# An antibody Fv against a Clostridium DUF3783 protein

The target was a DUF3783 domain-containing protein from Clostridium: MIGLNRKVLLVYGFNEEEKSILKKLVIENKIPSFKCIDKSMATNSLECILCDVDNSKYYGELPEEKVVLFNSCKDKEVTKAISTIKENISMDVIFAMVTETSVKWSFKELLEHLIEEREWFKNNSK

The starting binder was an antibody Fv: VH: EVQLQESGPSLVKPSQTLSLTCSVTGDSVEDNQWNWIRKFPGNKLEYMGYILNPEMKGYNPSLESRISITRDTSKNQYYLQLNSVTTEDTATYFCARTYNPEILDYWGQGTTLTVSS VL: QAVVTQESALTTSPGETVTLTCRSSTGAITERSLVNWVQEKPDHLFTGLIGGTSNRVPGVPARFSGSLIGDKAALTITGAQTEDEAIYFCALNFRYRFVFGGGTKLTVL

Computed backbone of the complex, before any changes:
Amino acid sequence: MIGLNRKVLLVYGFNEEEKSILKKLVIENKIPSFKCIDKSMATNSLECILCDVDNSKYYGELPEEKVVLFNSCKDKEVTKAISTIKENISMDVIFAMVTETSVKWSFKELLEHLIEEREWFKNNSK
Amino acid sequence: EVQLQESGPSLVKPSQTLSLTCSVTGDSVEDNQWNWIRKFPGNKLEYMGYILNPEMKGYNPSLESRISITRDTSKNQYYLQLNSVTTEDTATYFCARTYNPEILDYWGQGTTLTVSS
Amino acid sequence: QAVVTQESALTTSPGETVTLTCRSSTGAITERSLVNWVQEKPDHLFTGLIGGTSNRVPGVPARFSGSLIGDKAALTITGAQTEDEAIYFCALNFRYRFVFGGGTKLTVL
Repeated sequence: MIGLNRKVLLVYGFNEEEKSILKKLVIENKIPSFKCIDKSMATNSLECILCDVDNSKYYGELPEEKVVLFNSCKDKEVTKAISTIKENISMDVIFAMVTETSVKWSFKELLEHLIEEREWFKNNSK
Repeated sequence: EVQLQESGPSLVKPSQTLSLTCSVTGDSVEDNQWNWIRKFPGNKLEYMGYILNPEMKGYNPSLESRISITRDTSKNQYYLQLNSVTTEDTATYFCARTYNPEILDYWGQGTTLTVSS
Repeated sequence: QAVVTQESALTTSPGETVTLTCRSSTGAITERSLVNWVQEKPDHLFTGLIGGTSNRVPGVPARFSGSLIGDKAALTITGAQTEDEAIYFCALNFRYRFVFGGGTKLTVL
């Protein structure tokens, strides 16, 4: 699928000031470019989002989390982007890689899975 | 062919730090996910943690205060450090790879650690 | 506290079909649980069999298959062989971290 080769960050939950900072970091720190996911895209697969195909519009609720998903980024690019975002924007961000498996999930399904993982390990830490 | 090989001590005293090395051939530790898993007497497996890169590491919460996983890309190795061991840490320790799409495909042969006075 | 549960032991015969199951105490296992199946032979010889619920690791014999059955994950061995006598672990994948079941000892008599 063409979208699997696109070097891009998919970002969700950043406000307008934070997005403005992120645009500067792309230019100045040469981190990979990004595409914003907004709530209305939630039922589209990551594959569709990566290919700029809008198949459905979501009108429900989503958790308020900051998420950065890495697609086709090299190891050093990921490491630099994470450290740069933590230093300049927020320490409270969920970072994950897009995979051959997760690319087929809707963003809503992926977000719920990431939150379930966090809650599961919190509840099983004993 | 991807191969993983654990190395380190077989005996450690209580309260000491366990340090293990996983040597990787046939793949780069800069690619894919690299895990530590241990097997207790009685056949119970425990997932310990992973490293993808210096900014993406994760640990079993039960170990989080004592565990560190690091890598050295120049040697193509990754490491486990487990502080303040007790006899309950006696186990066989394995390194293992997660390959896209999230498959634990290759495992090392394991190294047995005994924690004893 | 979430527990991943497997049969403790199963017995089969050469040529028979046997199914091992994997269940989570926290809810149904789905395709998104990305279930792994791992085989342990003596002495601590671990080999990945299945990941992503049904994707066979290259080189694993075709008699091994992974699936979902109701709320459980399943490993099916179609035409069991004597060399399939081993301990089989399932694992759920939570983003990057795995949670193992207790393992099933398969005996082939």

Numbering is sequential along each chain. Binder residues are labelled VH or VL, and all others belong to the target.

The site had three parts. VH CDR-H2 lay against the helix running from D75 to K86. CDR-H3 met T99, E100 and T101, just beyond a short strand ending at M97. CDR-L3 reached that strand and, with CDR-L1, covered the helix bearing E117, W120 and F121.

Every structure and binding outcome here came from computation rather than experiment. Each variant was built on and compared with the baseline, the best design up to that point.

## The central strand and its flanking helices

VH P101R replaced a CDR-H3 proline that only grazed E100 and T101. The model said this greatly weakened the interface, so the baseline stood. The arginine lay against M97 and T99, but VL R97 lost its salt bridge to E117, and VL packing on W105 and L114 disappeared. A long, charged side chain here may have disturbed the seating of VL.

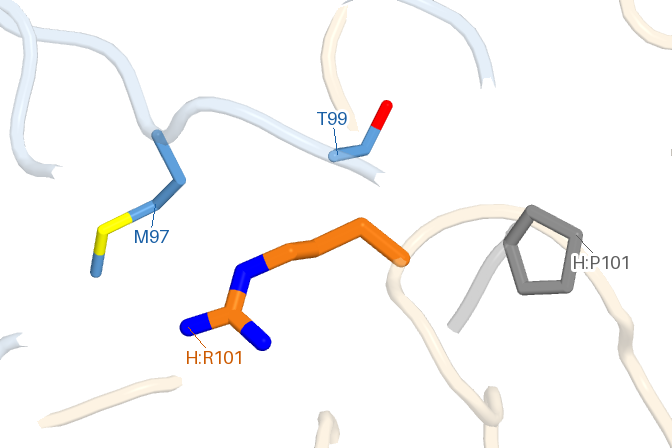
VH P101R near M97 and T99, with the old binder laid onto the new pose (old side chain gray, new orange, target blue). Here and below, any dashes link polar atoms that lie close in one sampled model; the discussion ignores those that don't recur across predictions.

VH P54L, VH M56A and VL R97T came together. The proline had brushed T79, the methionine had packed against I82, A96 and M97, and the arginine had paired with E117 and touched F121. The trio likely made a far looser binder and was dropped. No reliable pose emerged. Removing both hydrophobic bulk and a salt bridge was a plausible cause, but no single substitution could be blamed.

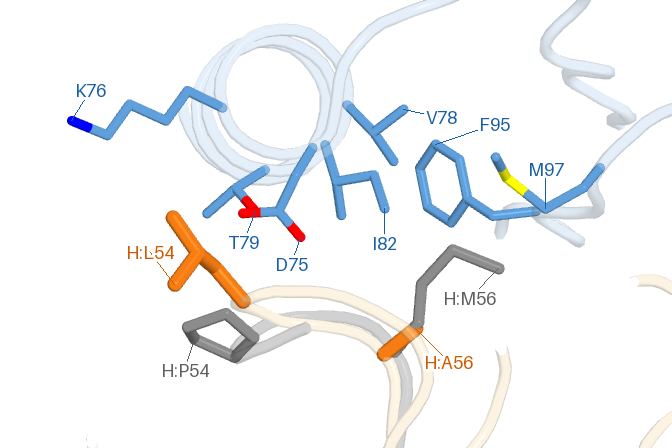
VH M56A and P54L laid onto the earlier design's pose, near T79, I82, F95 and M97.

VL Y96F removed the hydroxyl from a CDR-L3 tyrosine that hydrogen-bonded to the M97 backbone. Predicted binding was neither helped nor hurt, and tyrosine stayed. The phenylalanine lightly touched F95, A96 and M97, while VH M56 gained contact with F95. The hydrogen bond seemed dispensable as long as the ring remained.

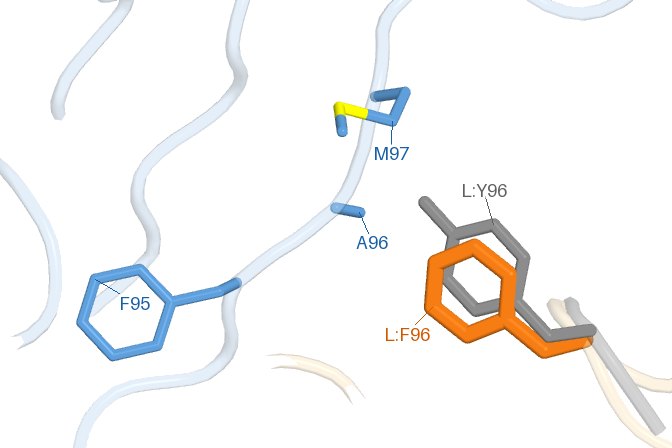
VL Y96F beside F95, A96 and M97.

VL Y96T exchanged the same tyrosine, with its bond to M97, for a small polar residue. Checked in silico, it looked like a downgrade and was set aside. Threonine only skimmed E117, the VL R97 salt bridge broke, and some packing on T99 and T101 was lost. The contrast with phenylalanine suggested that the ring's reach helped position the binder.

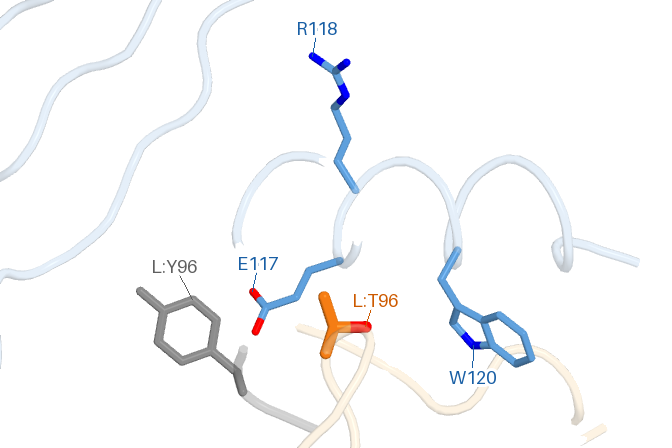
VL Y96T near E117, R118 and W120, with the old binder laid onto the new pose.

## The surfaces around E100 and W120

VH N100D put a negative charge on a CDR-H3 residue that rested against E100. In this variant, predicted recognition of the target was better, and it became the baseline. The aspartate packed against T99 and E100 and hydrogen-bonded to the E100 backbone, although VL L34 lost its packing on T101. The closer fit apparently outweighed repulsion from the nearby glutamate: a carboxylate can accept a backbone hydrogen bond even from an acidic residue.

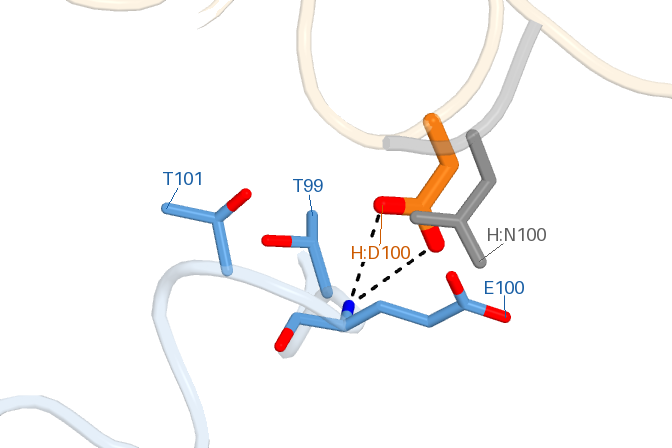
VH N100D beside T99, E100 and T101.

VL T26S trimmed a methyl group from a CDR-L1 threonine lying against W120. The model said the interface stayed intact, and threonine was retained. Serine still touched W120, and VH E102 added packing on T101. The methyl group probably contributed little.

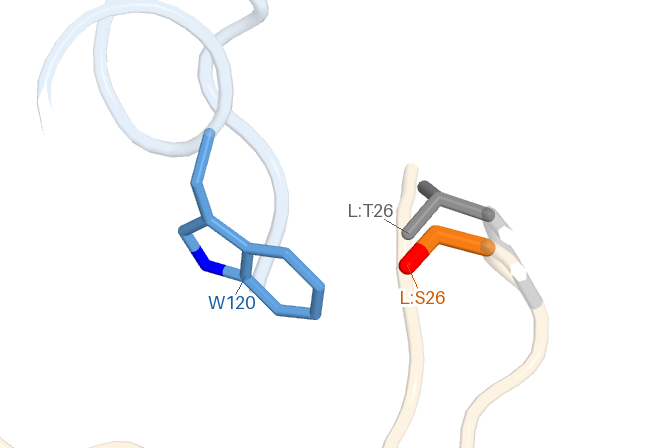
VL T26S beside W120.

VH L52I, VH P101Y and VL R97Y were combined next. The leucine had scarcely reached D75, the proline now sat against T101, and the arginine bridged to E117 and touched F121. The set likely made a tighter binder, and all three entered the baseline.

VH I52 made only glancing contacts with D75 and M97. VH Y101 covered M97 and T99, and VL Y97 met W120 and F121. Both VL salt bridges to E117 were gone, along with some packing on A96 and F121, though the VL R95 backbone gained a hydrogen bond to E117. New aromatic packing may have more than repaid these losses, but the credit belonged to the group.

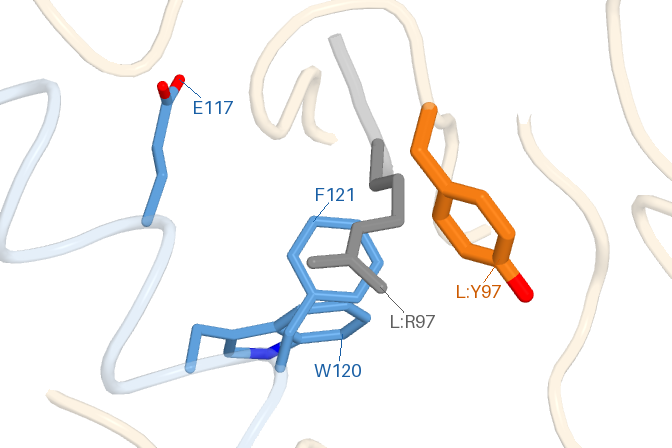
VL R97Y beside E117, W120 and F121.

VL N93Q lengthened a CDR-L3 residue at the fringe of E117. When binding was computed, the substitution hurt it, so asparagine stayed. Glutamine made the same faint contact, which left the result unexplained.

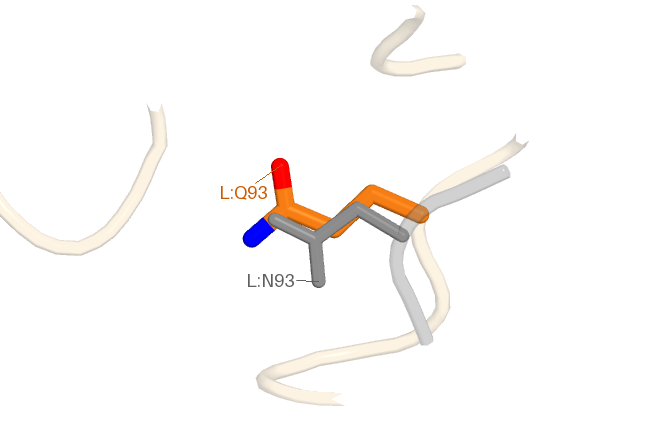
VL N93Q, with no target residue close enough to draw.

VH D100N, Y101D and E102D altered three consecutive CDR-H3 residues. The aspartate had held T99 and E100, the tyrosine had covered M97 and T99, and the glutamate had hydrogen-bonded to T99 and T101. In silico, the combination looked like a downgrade and was not kept.

VH N100 still bonded to the E100 backbone, so that bond did not require aspartate, and it added one to T101. However, VH D101 no longer packed on M97, VH D102 lost T99, and contacts with T79, E109 and E117 fell away elsewhere. Shorter side chains may have cost the loop its reach, though their separate effects were unresolved.

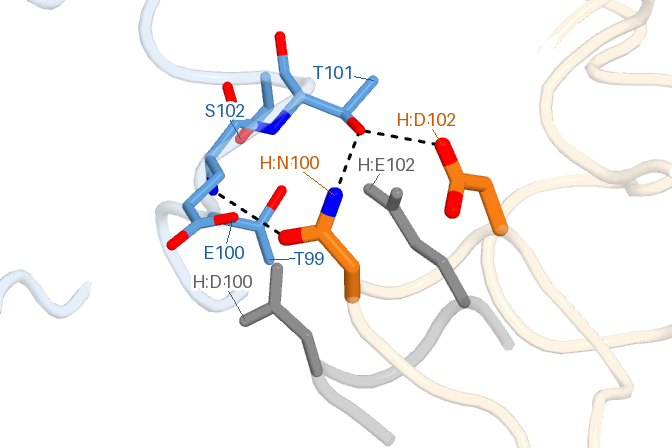
VH D100N and E102D near T99, E100, T101 and S102.

## The edges of the site at D75 and W120

VH E30W, VH N53L and VL Y96F formed another combination. The glutamate had pressed against the like-charged D75, the asparagine had brushed D75, V78 and T79, and the tyrosine had bonded to the M97 backbone. Modelled recognition was far poorer, and the baseline was unchanged. The complex could not be placed with confidence. Because VL Y96F alone had been neutral on an earlier baseline, suspicion fell on the VH pair, which may have crowded a polar stretch of helix with hydrophobic groups.

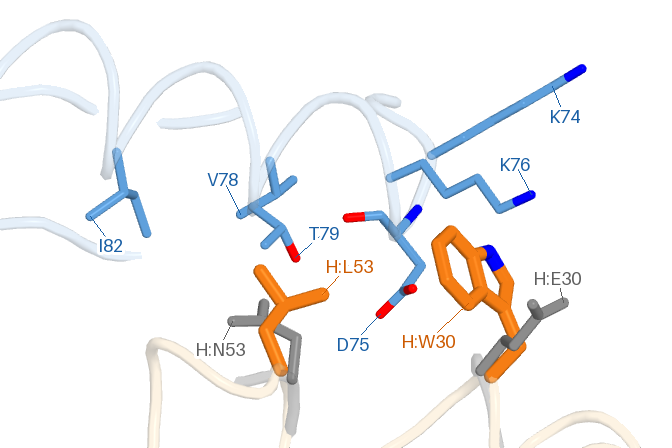
VH E30W and N53L laid onto the earlier design's pose, near K74, D75, K76, V78 and T79.

VL T26L replaced a threonine that by now only grazed W120. The model judged the interface about as strong as before, and threonine again remained. Leucine packed more fully against W120, but this peripheral position seemed indifferent to modest changes in size and polarity.

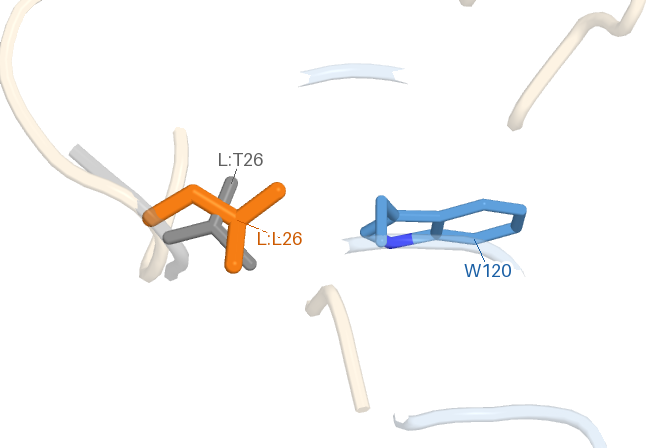
VL T26L beside W120.

## The CDR3 loops around M97 and E117

VH Y101W enlarged the aromatic residue covering M97 and T99. It was predicted to make a much looser binder and was discarded. Tryptophan touched the same two residues, while VH D100 lost its packing on T99 and VH P61 gained N124. These small shifts hardly explained so large a drop, though the bigger ring may have fitted poorly.

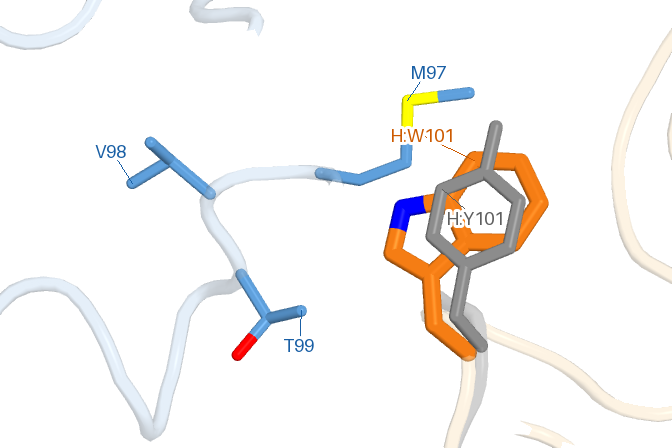
VH Y101W beside M97, V98 and T99.

VL Y96I put a branched aliphatic residue in place of the tyrosine bonded to the M97 backbone. Computed binding was badly hurt, and tyrosine stayed. Like threonine, isoleucine merely skimmed E117. VH P54 also lost its packing on T79, while VH P61 gained N124. Hydrophobicity alone apparently could not replace the ring, and branching near the backbone may also have been unwelcome.

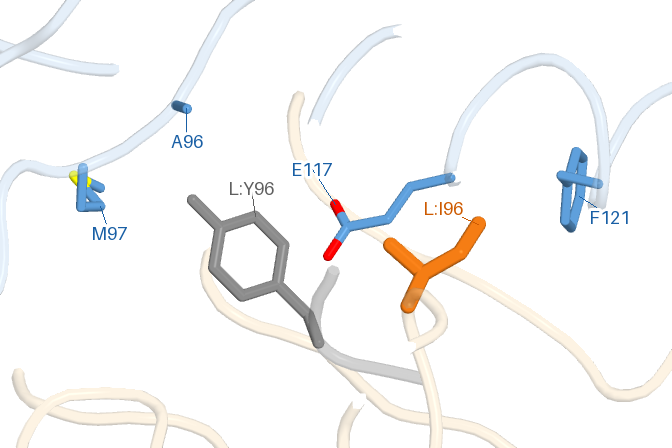
VL Y96I near A96, M97, E117 and F121.

VL F94V shrank a CDR-L3 residue that leaned on W120. Checked in silico, it looked like an upgrade and joined the baseline. Valine touched E117, W120 and F121. Its neighbour VL R95 gained a hydrogen bond to the F95 backbone and packing on F121, and VL T26 hydrogen-bonded to W120. The smaller side chain probably let the loop settle closer to the helix.

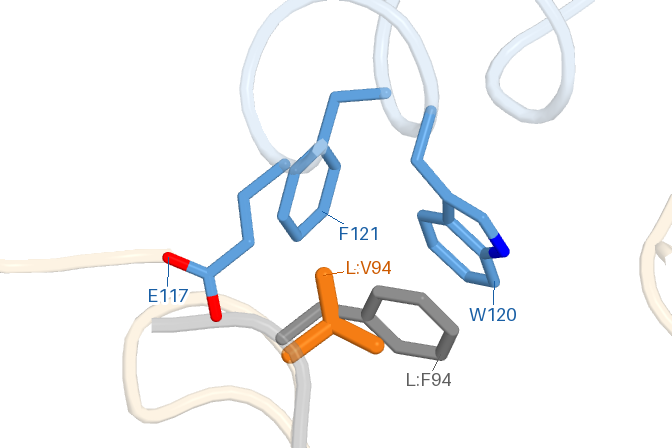
VL F94V beside E117, W120 and F121.

VH Y101R swapped the tyrosine over M97 and T99 for a flexible, positively charged residue. In this variant, predicted recognition was far poorer, so tyrosine was retained. Arginine kept T99 but lost M97. Since it had also fared badly earlier while touching M97, its charge or shape was a likelier problem than that one missing contact.

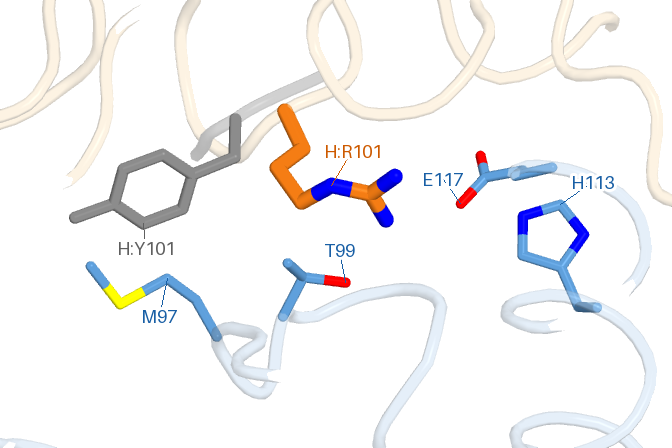
VH Y101R near M97, T99, H113 and E117.

## The whole interface

The best design carried VH L52I, N100D and P101Y with VL F94V and R97Y. It had a confidently modelled interface and was predicted to bind far better than the starting Fv.

Its sequence was: VH: EVQLQESGPSLVKPSQTLSLTCSVTGDSVEDNQWNWIRKFPGNKLEYMGYIINPEMKGYNPSLESRISITRDTSKNQYYLQLNSVTTEDTATYFCARTYDYEILDYWGQGTTLTVSS VL: QAVVTQESALTTSPGETVTLTCRSSTGAITERSLVNWVQEKPDHLFTGLIGGTSNRVPGVPARFSGSLIGDKAALTITGAQTEDEAIYFCALNVRYYFVFGGGTKLTVL

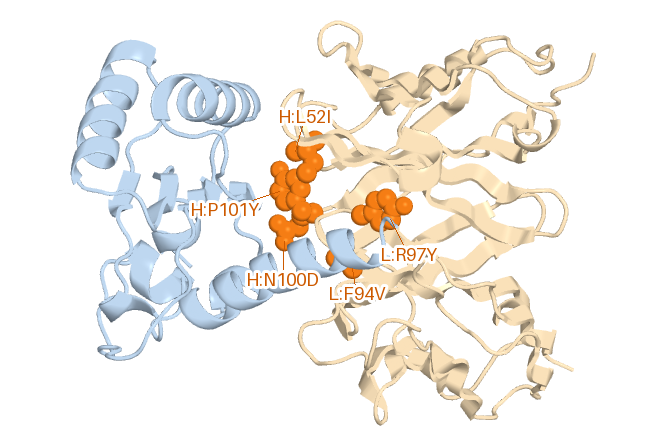
The final complex, with the target pale blue, the binder pale orange and side chains that differ from the start as orange spheres.

In CDR-H3, the predictions favored aspartate at VH 100 against T99 and E100, and tyrosine at VH 101 over M97 and T99, with VH E102 bonding to T101. In CDR-L3, they favored a compact valine at VL 94 and an aromatic ring at VL 96. VL R95 linked the strand to the E117 helix, and VL Y97 met F121, although that tyrosine was supported only as part of a combination. VH M56 on I82 and the salt bridges from VH E55 to K86 and VH R71 to D75 persisted but were never tested alone. VL 26 tolerated threonine, serine or leucine.

The predictions argued against arginine or tryptophan at VH 101, threonine or isoleucine at VL 96, and glutamine at VL 93. With less certainty about the individual culprits, they also disfavored shorter side chains across CDR-H3 and the combinations that put new hydrophobic bulk at VH 30, 53 or 54, facing D75 and T79.